The surface this nanobody covered, on the DUF4177 domain-containing protein of Persicitalea jodogahamensis, was a patch of strands and neighbouring loops that mixed hydrophobic, polar and charged side chains. None of these binders was made or tested; all structures and outcomes were computed.

The target sequence: MSSYASAQVIMGDVNINDMPEVKICRLVATVKLFSSEVTAIIDYGQEIKQGGKSALLLDAATGKRREFKSLVDAINYMEANGWEFIDSFATTVSNQNLYHYHFRRKEGGK

The starting nanobody: DVQLVESGGGLVQPGGSLRLSCAASESIEGWEYMAWYRQGPGEQRELVAVITNAGIPEYADSVKGRFTISRDNAKNMVYLLMSNLRPEDTAVYYCNRYRATPWGQGTQVTVSS

Structure prediction before any mutation:
């Protein structure tokens, strides 16, 4: 029997878990150059400006950008917060790999 | 070819501060990493700081806590604020996209008492 947790996927002042019209999102992850940690932006269909600064995935408790231990850690975070992994691909922009992960909202918000 | 013009270098005493600027000839919006490198006398060019398009900075251990990289995509500018400078920071400083060519002329920073 799983317990309910407060599901939060937050960018700026937006929590997409509170936006039922958002059915699909894309997490775009970057592996840091001086460490193995990962940061990400979330595309939920919004206009992305300033290189994605407003789309940076945040830690709900601190309000600061969320960092993950690995790419899979980021996927598991989304799974734990009500989003089911669909597929992935990678692109290279300006000699940097970007890792794209599509997610679908889980039925019932879990 | 993208042209990069570094400026703001100079002679400064240990503990001093300088702010370097980098002007790009093209829009830097969408360039994922902008970076500052430095090359000291007789040394290889080394990466000292990077900043993502989203504004996330990273620093080499030798400069962490003393240097601050920033970018202004609207003005096609990248900056490096250097504080608490040390003689070992003496180098020619270059900006570029991460792992890109060609290089600008750089700007000389000399830290000496």
């Amino acid at each position: 029997m799983s317990s309910y947790a407060s599901a939060q996927v937050i960018m700026g002042d937006v929590n997409i878990n509170d936006m039922p019209e958002v059915k699909i999102c894309r997490l775009v992850a970057t592996v840091k150059l001086f460490s193995s940690e990962v940061t990400a932006i979330i595309d939920y269909g919004q206009e992305i400006k300033q290189g994605g600064k407003s789309a940076l995935l945040l830690d709900a408790a601190t309000g600061k950008r969320r960092e993950f231990k690995s790419l899979v850690d980021a996927i598991n975070y989304m799974e734990a917060n009500g989003w089911e992994f669909i597929d992935s691909f990678a692109t290279t922009v300006s000699n940097q790999n970007l890792y794209h992960y599509h997610f679908r909202r889980k039925e019932g918000g879990k | 070819d993208v042209q990069l013009v570094e400026s703001g270098g100079g002679l400064v005493q240990p503990g001093g501060s300088l702010r370097l600027s980098c002007a790009a000839s093209e829009s830097i919006e969408g360039w994922e990493y902008m970076a500052w490198y430095r090359q000291g006398p007789g040394e290889q060019r080394e990466l000292v700081a990077v900043i993502t398009n989203a504004g996330i900075p990273e620093y080499a251990d030798s400069v962490k806590g003393r240097f601050t990289i920033s970018r202004d995509n609207a003005k096609n500018m990248v900056y490096l604020l250097m504080s608490n400078l040390r003689p070992e920071d003496t180098a020619v400083y270059y900006c570029n996209r991460y792992r890109a060519t060609p290089w600008g002329q750089g700007t000389q920073v000399t830290v000496s008492s």

Numbering ran sequentially along each chain, not by an antibody scheme. Initially, the binder's CDR2 lay against target residues including Leu33, Phe34, Gly51 and Leu56. CDR1 reached target Gln96 and Leu98, and CDR3 met target Leu33 and Asn95. Every swap was in the binder.

## Design 1: positions 55 and 59

We began in CDR2 with p.Gly55Asp/p.Tyr59Phe. Gly55 had no lasting contact, and Tyr59 grazed target Phe34. The predicted verdict was beneficial, and both swaps were kept.

Asp55 formed a salt bridge with target Lys53, while Phe59 grazed the same spot as before. The charge pair was the likelier contributor, apparently outweighing binder Arg99's lost contacts with target Asn95.

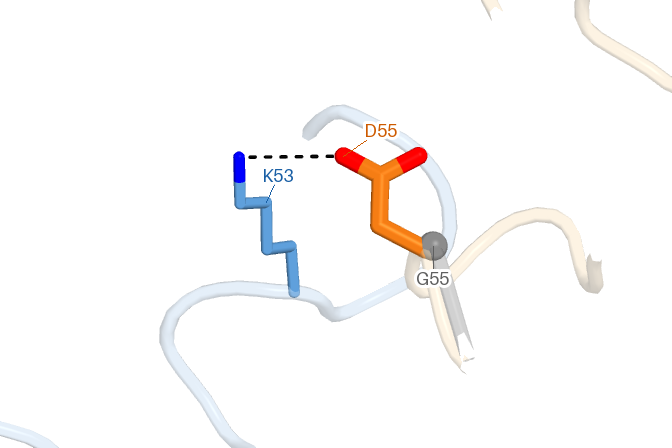
Here is p.Gly55Asp beside target Lys53, with the old side chain gray, the new one orange and the target blue. In every panel, a dashed line is a polar contact in that particular model; some don't hold up in repeat predictions, and the text doesn't count them.

## Design 2: two tyrosines

Next, p.Tyr33Ile/p.Tyr98Gly replaced rings in CDR1 and CDR3 that both rested on target Leu33 and Gln96. The pair weakened predicted binding and was dropped.

No reliable pose emerged. Removing both rings plausibly left that target leucine poorly covered.

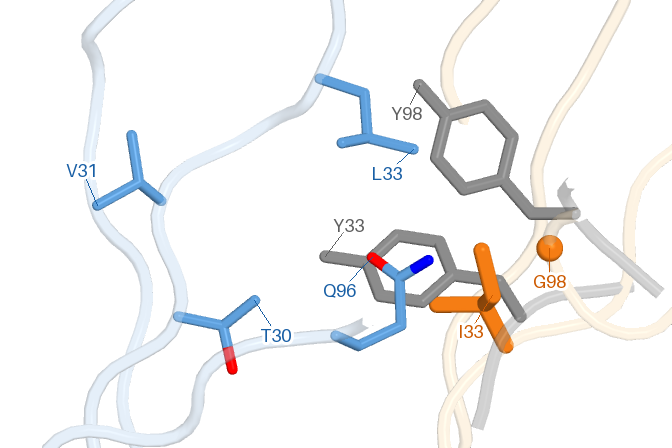
The swaps p.Tyr33Ile/p.Tyr98Gly appear with target Thr30, Leu33 and Gln96.

## Design 3: positions 33, 54 and 58

In p.Tyr33Leu/p.Ala54Val/p.Glu58Ile, Tyr33 changed again, along with Ala54, which touched target Lys53 and Leu56. Glu58 lay along target Lys32, Leu33 and Phe34, hydrogen-bonding to the backbone of the last two. Judged against the best design so far, the modelled hold was far looser, and the swaps were discarded.

The binder could not be placed with confidence. Isoleucine's side chain cannot accept hydrogen bonds, which made position 58 a reasonable suspect.

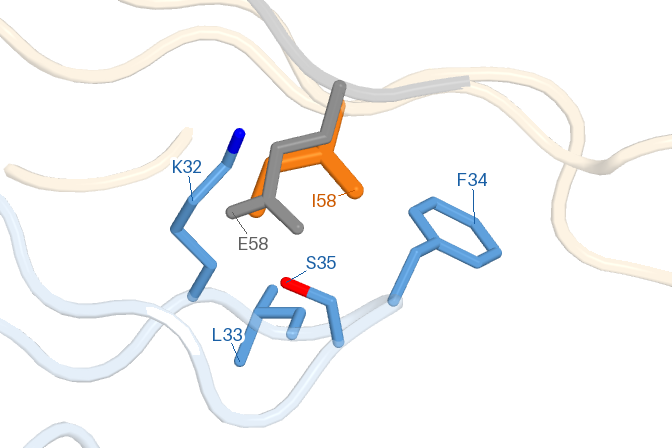
Laid onto the earlier pose, p.Glu58Ile is shown with target Lys32 through Ser35.

## Design 4: positions 30, 53 and 54

Then came p.Gly30Asn/p.Asn53Pro/p.Ala54Phe. Gly30 in CDR1 had no regular partner, Asn53 met target Gly51, and Ala54 met target Lys53 and Leu56. This variant was predicted to perform better than the best design so far, and replaced it.

Phe54 reached target Val28, Thr30 and Ile41 on the strands. Asn30 met target Gln50, and Pro53 brushed target Gly51 and Val93. Burying a ring on that largely nonpolar surface may have more than repaid the loss of Asp55's salt bridge.

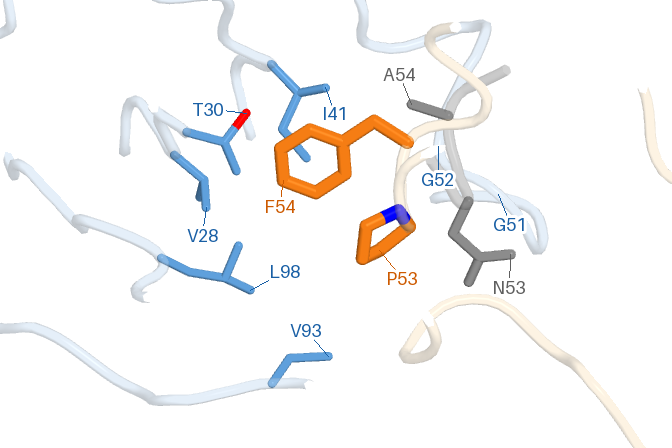
Target Val28, Thr30, Ile41 and Gly51 accompany p.Asn53Pro/p.Ala54Phe.

## Design 5: positions 54 and 98

With p.Phe54Ser/p.Tyr98Trp, that ring on the strands changed, as did the tyrosine against target Leu33 and Gln96. Predicted affinity decreased, so neither swap stayed.

Ser54 touched target Leu56 and hydrogen-bonded to the target's Gly51 backbone, while Trp98 met target Leu33 and Asn95. Asp55's salt bridge returned, but these polar gains seemingly could not replace the ring's packing.

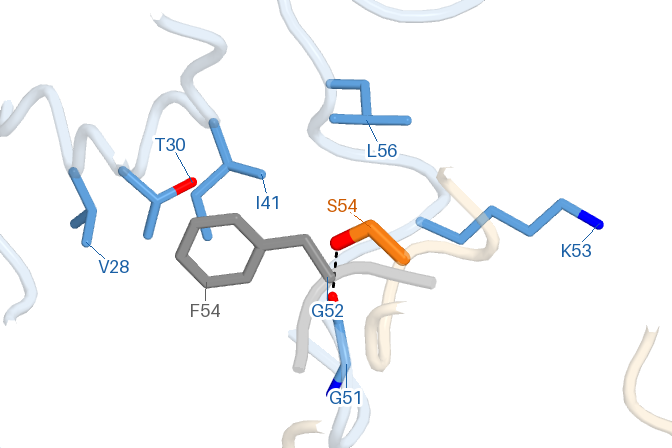
This view shows p.Phe54Ser with target Val28, Ile41, Gly51 and Leu56.

## Design 6: positions 31 and 54

The swaps p.Trp31Phe/p.Phe54Asp altered a CDR1 tryptophan skimming target Val93 and the ring on target Val28, Thr30 and Ile41. In the prediction, this binder greatly underperformed the best design so far and was set aside.

It had no dependable pose. Taking a carboxylate out of water to face valine and isoleucine would probably be costly.

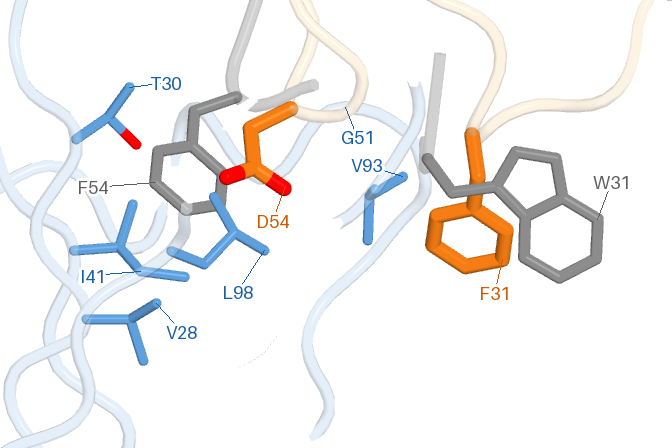
Here p.Trp31Phe/p.Phe54Asp is drawn with target Val28, Thr30, Ile41 and Val93.

## Design 7: positions 30 and 58

Before p.Asn30Gln/p.Glu58Gly, Asn30 leaned on target Gln50 and Glu58 held the target's Lys32 to Phe34 loop. The computed verdict was strongly detrimental, and both were rejected.

The pose was uncertain, but glycine had no side chain to offer that loop, a likelier cause than lengthening an amide.

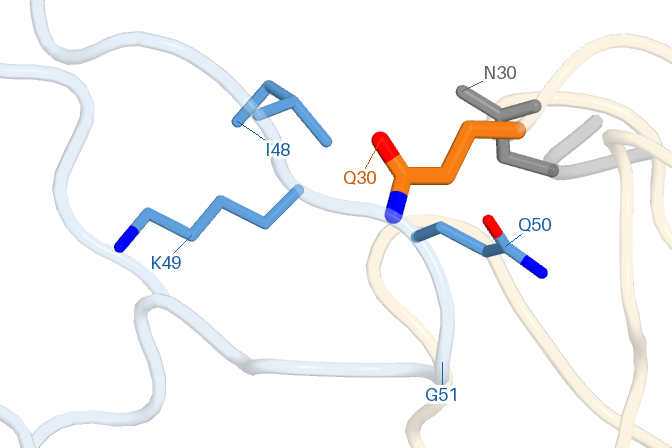
The swap p.Asn30Gln appears beside target Ile48 through Gly51.

## Design 8: positions 33, 57 and 98

Next was p.Tyr33Asn/p.Pro57Tyr/p.Tyr98His. Both tyrosines touched target Leu33 and Gln96, Tyr33 also met target Val93 and Ser94, and Pro57 grazed target Arg65. The swaps sharply weakened predicted binding and were abandoned.

No trustworthy placement was found. Smaller, more polar side chains may have suited the target leucine poorly, and losing proline may have loosened CDR2.

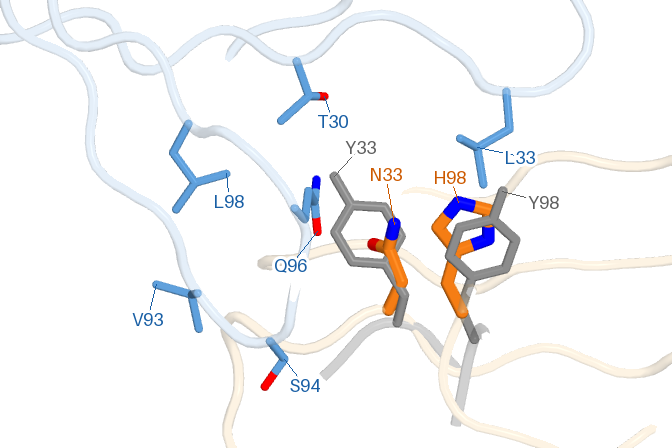
Target Leu33, Val93, Ser94 and Gln96 are shown with p.Tyr33Asn/p.Tyr98His.

## Design 9: positions 31 to 33 and 52

Four residues changed in p.Trp31Tyr/p.Glu32Gln/p.Tyr33Leu/p.Thr52Asn. Trp31 and Glu32 skimmed target Val93, Tyr33 lay against target Leu33, Val93, Ser94 and Gln96, and Thr52 had no stable contact. Compared with the best design so far, the modelled hold was firmer, and all four were carried forward.

Tyr31 settled on target Val93, and Asn52 hydrogen-bonded to target Thr39. Binder Leu33 still touched target Leu33 and Gln96 and kept a backbone bond to target Ser94, so a ring was dispensable here. Pro53 gained target Leu98, and Phe54 added target Ala29 and Thr39, suggesting a closer fit against the strands.

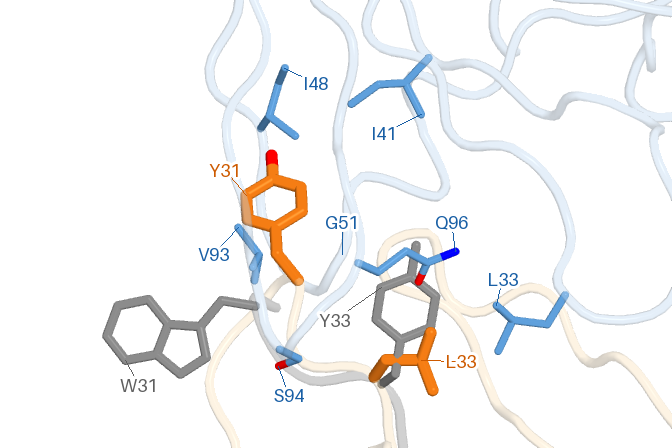
Here are p.Trp31Tyr/p.Tyr33Leu with target Leu33, Val93, Ser94 and Gln96.

## Design 10: positions 32, 54 and 59

In p.Gln32Asp/p.Phe54Leu/p.Phe59Tyr, the old Phe54 spread across the strands, whereas Gln32 only brushed target Val93 and Ser94, and Phe59 target Phe34. The variant was predicted to perform worse than the best design so far and went no further.

Leu54 stayed on the strands but missed target Ala29 and Thr39, and Glu58 lost its bond to target Phe34. The patch seemed to reward a broad ring as well as hydrophobicity.

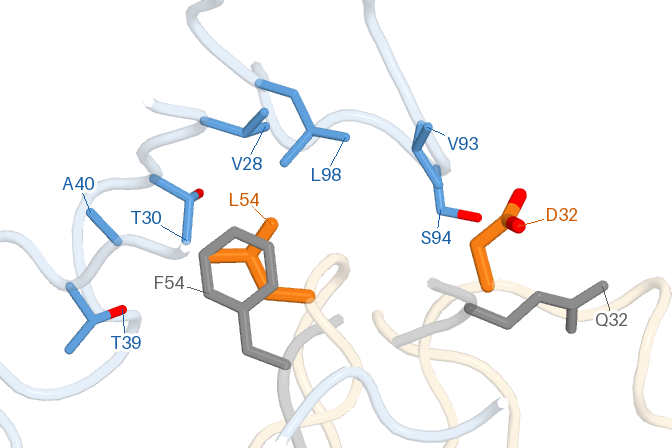
This view shows p.Gln32Asp/p.Phe54Leu with target Val28, Thr39, Val93 and Leu98.

## Design 11: positions 55 and 99

The pair p.Asp55Lys/p.Arg99Thr changed an aspartate lightly touching target Gln50, Gly51 and Lys53, and a CDR3 arginine resting again on target Asn95. Computed affinity fell steeply, and neither was kept.

The pose shifted. Lys55 met target Gln50 and made backbone bonds with target Gly51 and Gly52, while Thr99 only grazed target Asn95. Repulsion from target Lys53 may have driven the move, which cost Pro53 and Phe54 some strand packing.

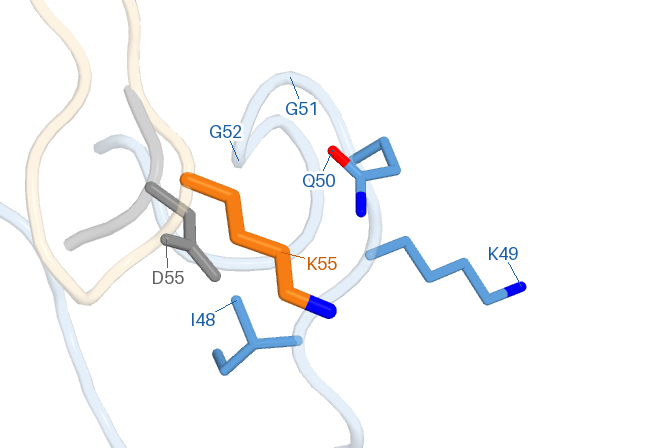
With the old binder laid onto the new pose, p.Asp55Lys appears by target Ile48 through Gly52.

## Design 12: positions 31, 33, 52 and 56

Then came p.Tyr31Thr/p.Leu33Val/p.Asn52Gln/p.Ile56Pro. Tyr31 touched target Val93, binder Leu33 touched target Leu33 and Gln96, Asn52 bonded to target Thr39, and Ile56 covered target Thr39, Leu56 and Arg65. This binder was predicted to fall far short of the best design so far and was discarded.

Without a credible pose, the cause stayed open. Shorter CDR1 side chains might have left gaps, or proline might have distorted CDR2.

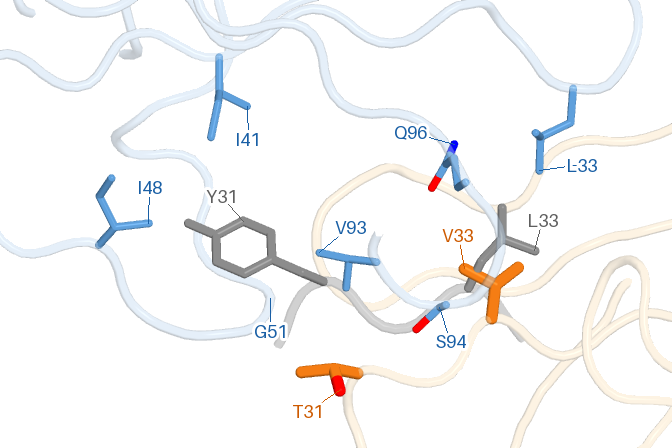
Target Leu33, Ile41, Val93 and Gln96 accompany p.Tyr31Thr/p.Leu33Val.

## Design 13: positions 58 and 98

Before p.Glu58Asp/p.Tyr98Trp, Glu58 bonded to the backbone of target Leu33 and Phe34. Tyr98 touched target Leu33 and Asn95, bonding to the latter through its own backbone. The predicted verdict was detrimental, so both were dropped.

Asp58, one carbon shorter, lost target Leu33, and Trp98 lacked the backbone bond. Both swaps preserved chemical character, so reach and shape probably mattered.

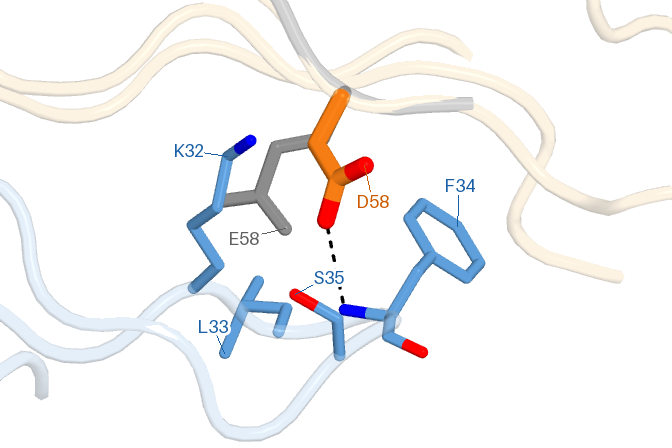
Here p.Glu58Asp is drawn with target Lys32, Leu33, Phe34 and Ser35.

## Design 14: pairs in CDR2 and CDR3

With p.Asn52Asp/p.Pro53Lys/p.Tyr98Trp/p.Arg99Gln, the contacts involved were Asn52's bond to target Thr39, Pro53's packing against target Leu98, and CDR3's hold on target Leu33 and Asn95. The swaps greatly weakened modelled binding and were rejected.

Trp98 and Gln99 kept their packing partners, but Asp52 disengaged, binder Lys53 merely skimmed target Gly51, and Phe54 lost target Val28 and Ala29. That pointed mainly toward a disturbed CDR2.

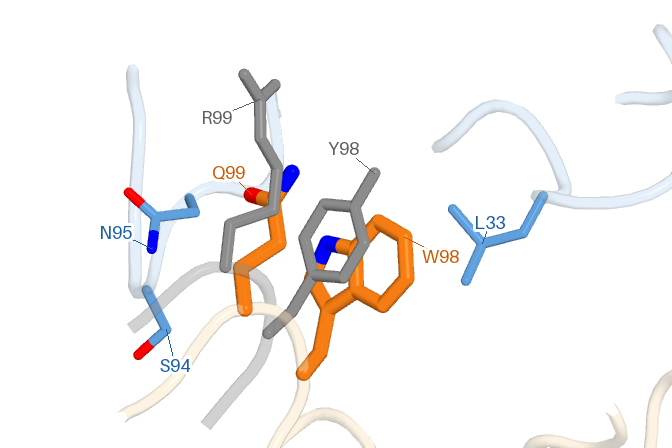
The swaps p.Tyr98Trp/p.Arg99Gln appear with target Leu33, Ser94 and Asn95.

## Design 15: positions 31, 32, 58 and 99

All three CDRs changed in p.Tyr31Thr/p.Gln32Lys/p.Glu58Asp/p.Arg99Ser. Tyr31 and, faintly, Gln32 touched target Val93, Glu58 held its target loop, and Arg99 met target Asn95. The predicted hold was looser than that of the best design so far, which stayed in place.

Thr31 gained a backbone bond to target Ser94, and Asp58 kept both loop bonds. Yet neither Asp58 nor binder Leu33 packed against target Leu33, and strand packing thinned. Hydrogen bonds apparently did not compensate.

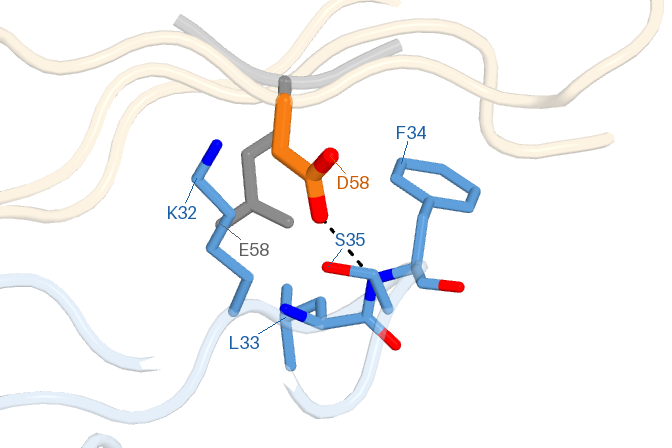
This view shows p.Glu58Asp beside target Lys32 through Ser35.

## Design 16: positions 99 and 101

In CDR3, p.Arg99Gly/p.Thr101Asp replaced the arginine on target Asn95 and a threonine with no persistent contact. The variant was predicted to perform better than the best design so far, and both swaps were kept.

Gly99 only brushed target Asn95 and Asp101 found no partner, so their contacts did not explain the gain. It may have been indirect: in CDR1, Ile28, Glu29 and Tyr31 picked up target Gln50, Val93 and Ile41, respectively, although binder Leu33 lost its backbone bond to target Ser94.

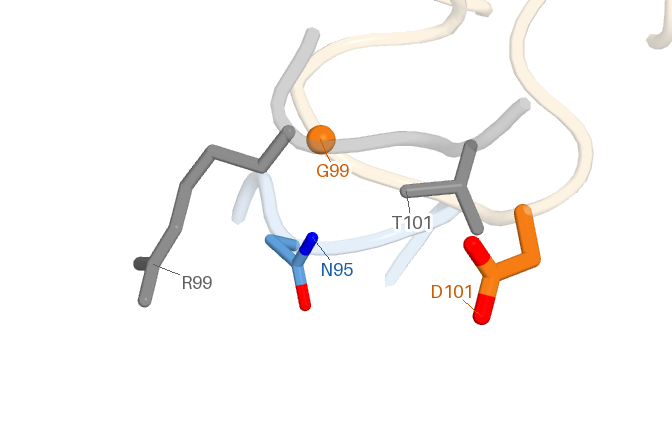
Target Asn95 is shown with p.Arg99Gly/p.Thr101Asp.

## What the predictions favored

Design 16 was the overall best, predicted to bind far better than the start, with a confidently modelled interface. It combined the swaps of designs 1, 4, 9 and 16.

Its sequence: DVQLVESGGGLVQPGGSLRLSCAASESIENYQLMAWYRQGPGEQRELVAVINPFDIPEFADSVKGRFTISRDNAKNMVYLLMSNLRPEDTAVYYCNRYGADPWGQGTQVTVSS

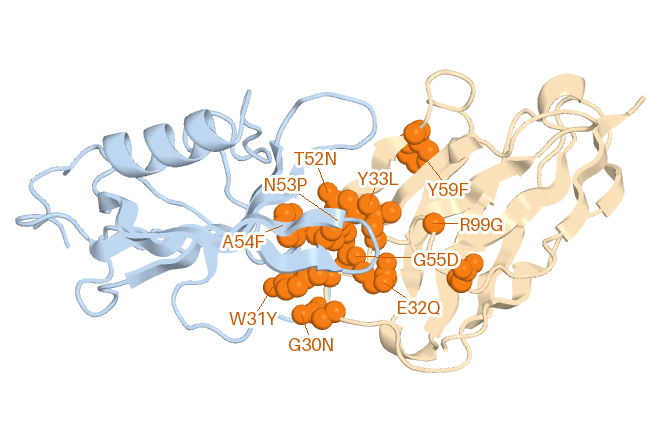
The whole complex shows the target pale blue, the binder pale orange, and side chains differing from the start as orange spheres.

Because swaps always came in groups, these lessons remained inferences. The predictions favored a broad hydrophobic ring at binder position 54, over target Val28, Thr30 and Ile41. Around it, they favored Pro53 and Ile56 for packing and Asn52 for a hydrogen bond to target Thr39.

At the target's Leu33 and Phe34 loop, they favored Glu58, long enough both to pack and to bond to the backbone. Leucine or tyrosine at binder position 33, together with Tyr98, covered the target leucine, while framework Leu47 and Ala60 met the phenylalanine. CDR1 added Asn30 against target Gln50 and Tyr31 against target Ile41 and Leu98.

The predictions disfavored designs with a smaller or polar replacement for Phe54, a shorter or nonpolar one for Glu58, lysine at binder position 53 or 55, or glycine, histidine or tryptophan in place of Tyr98.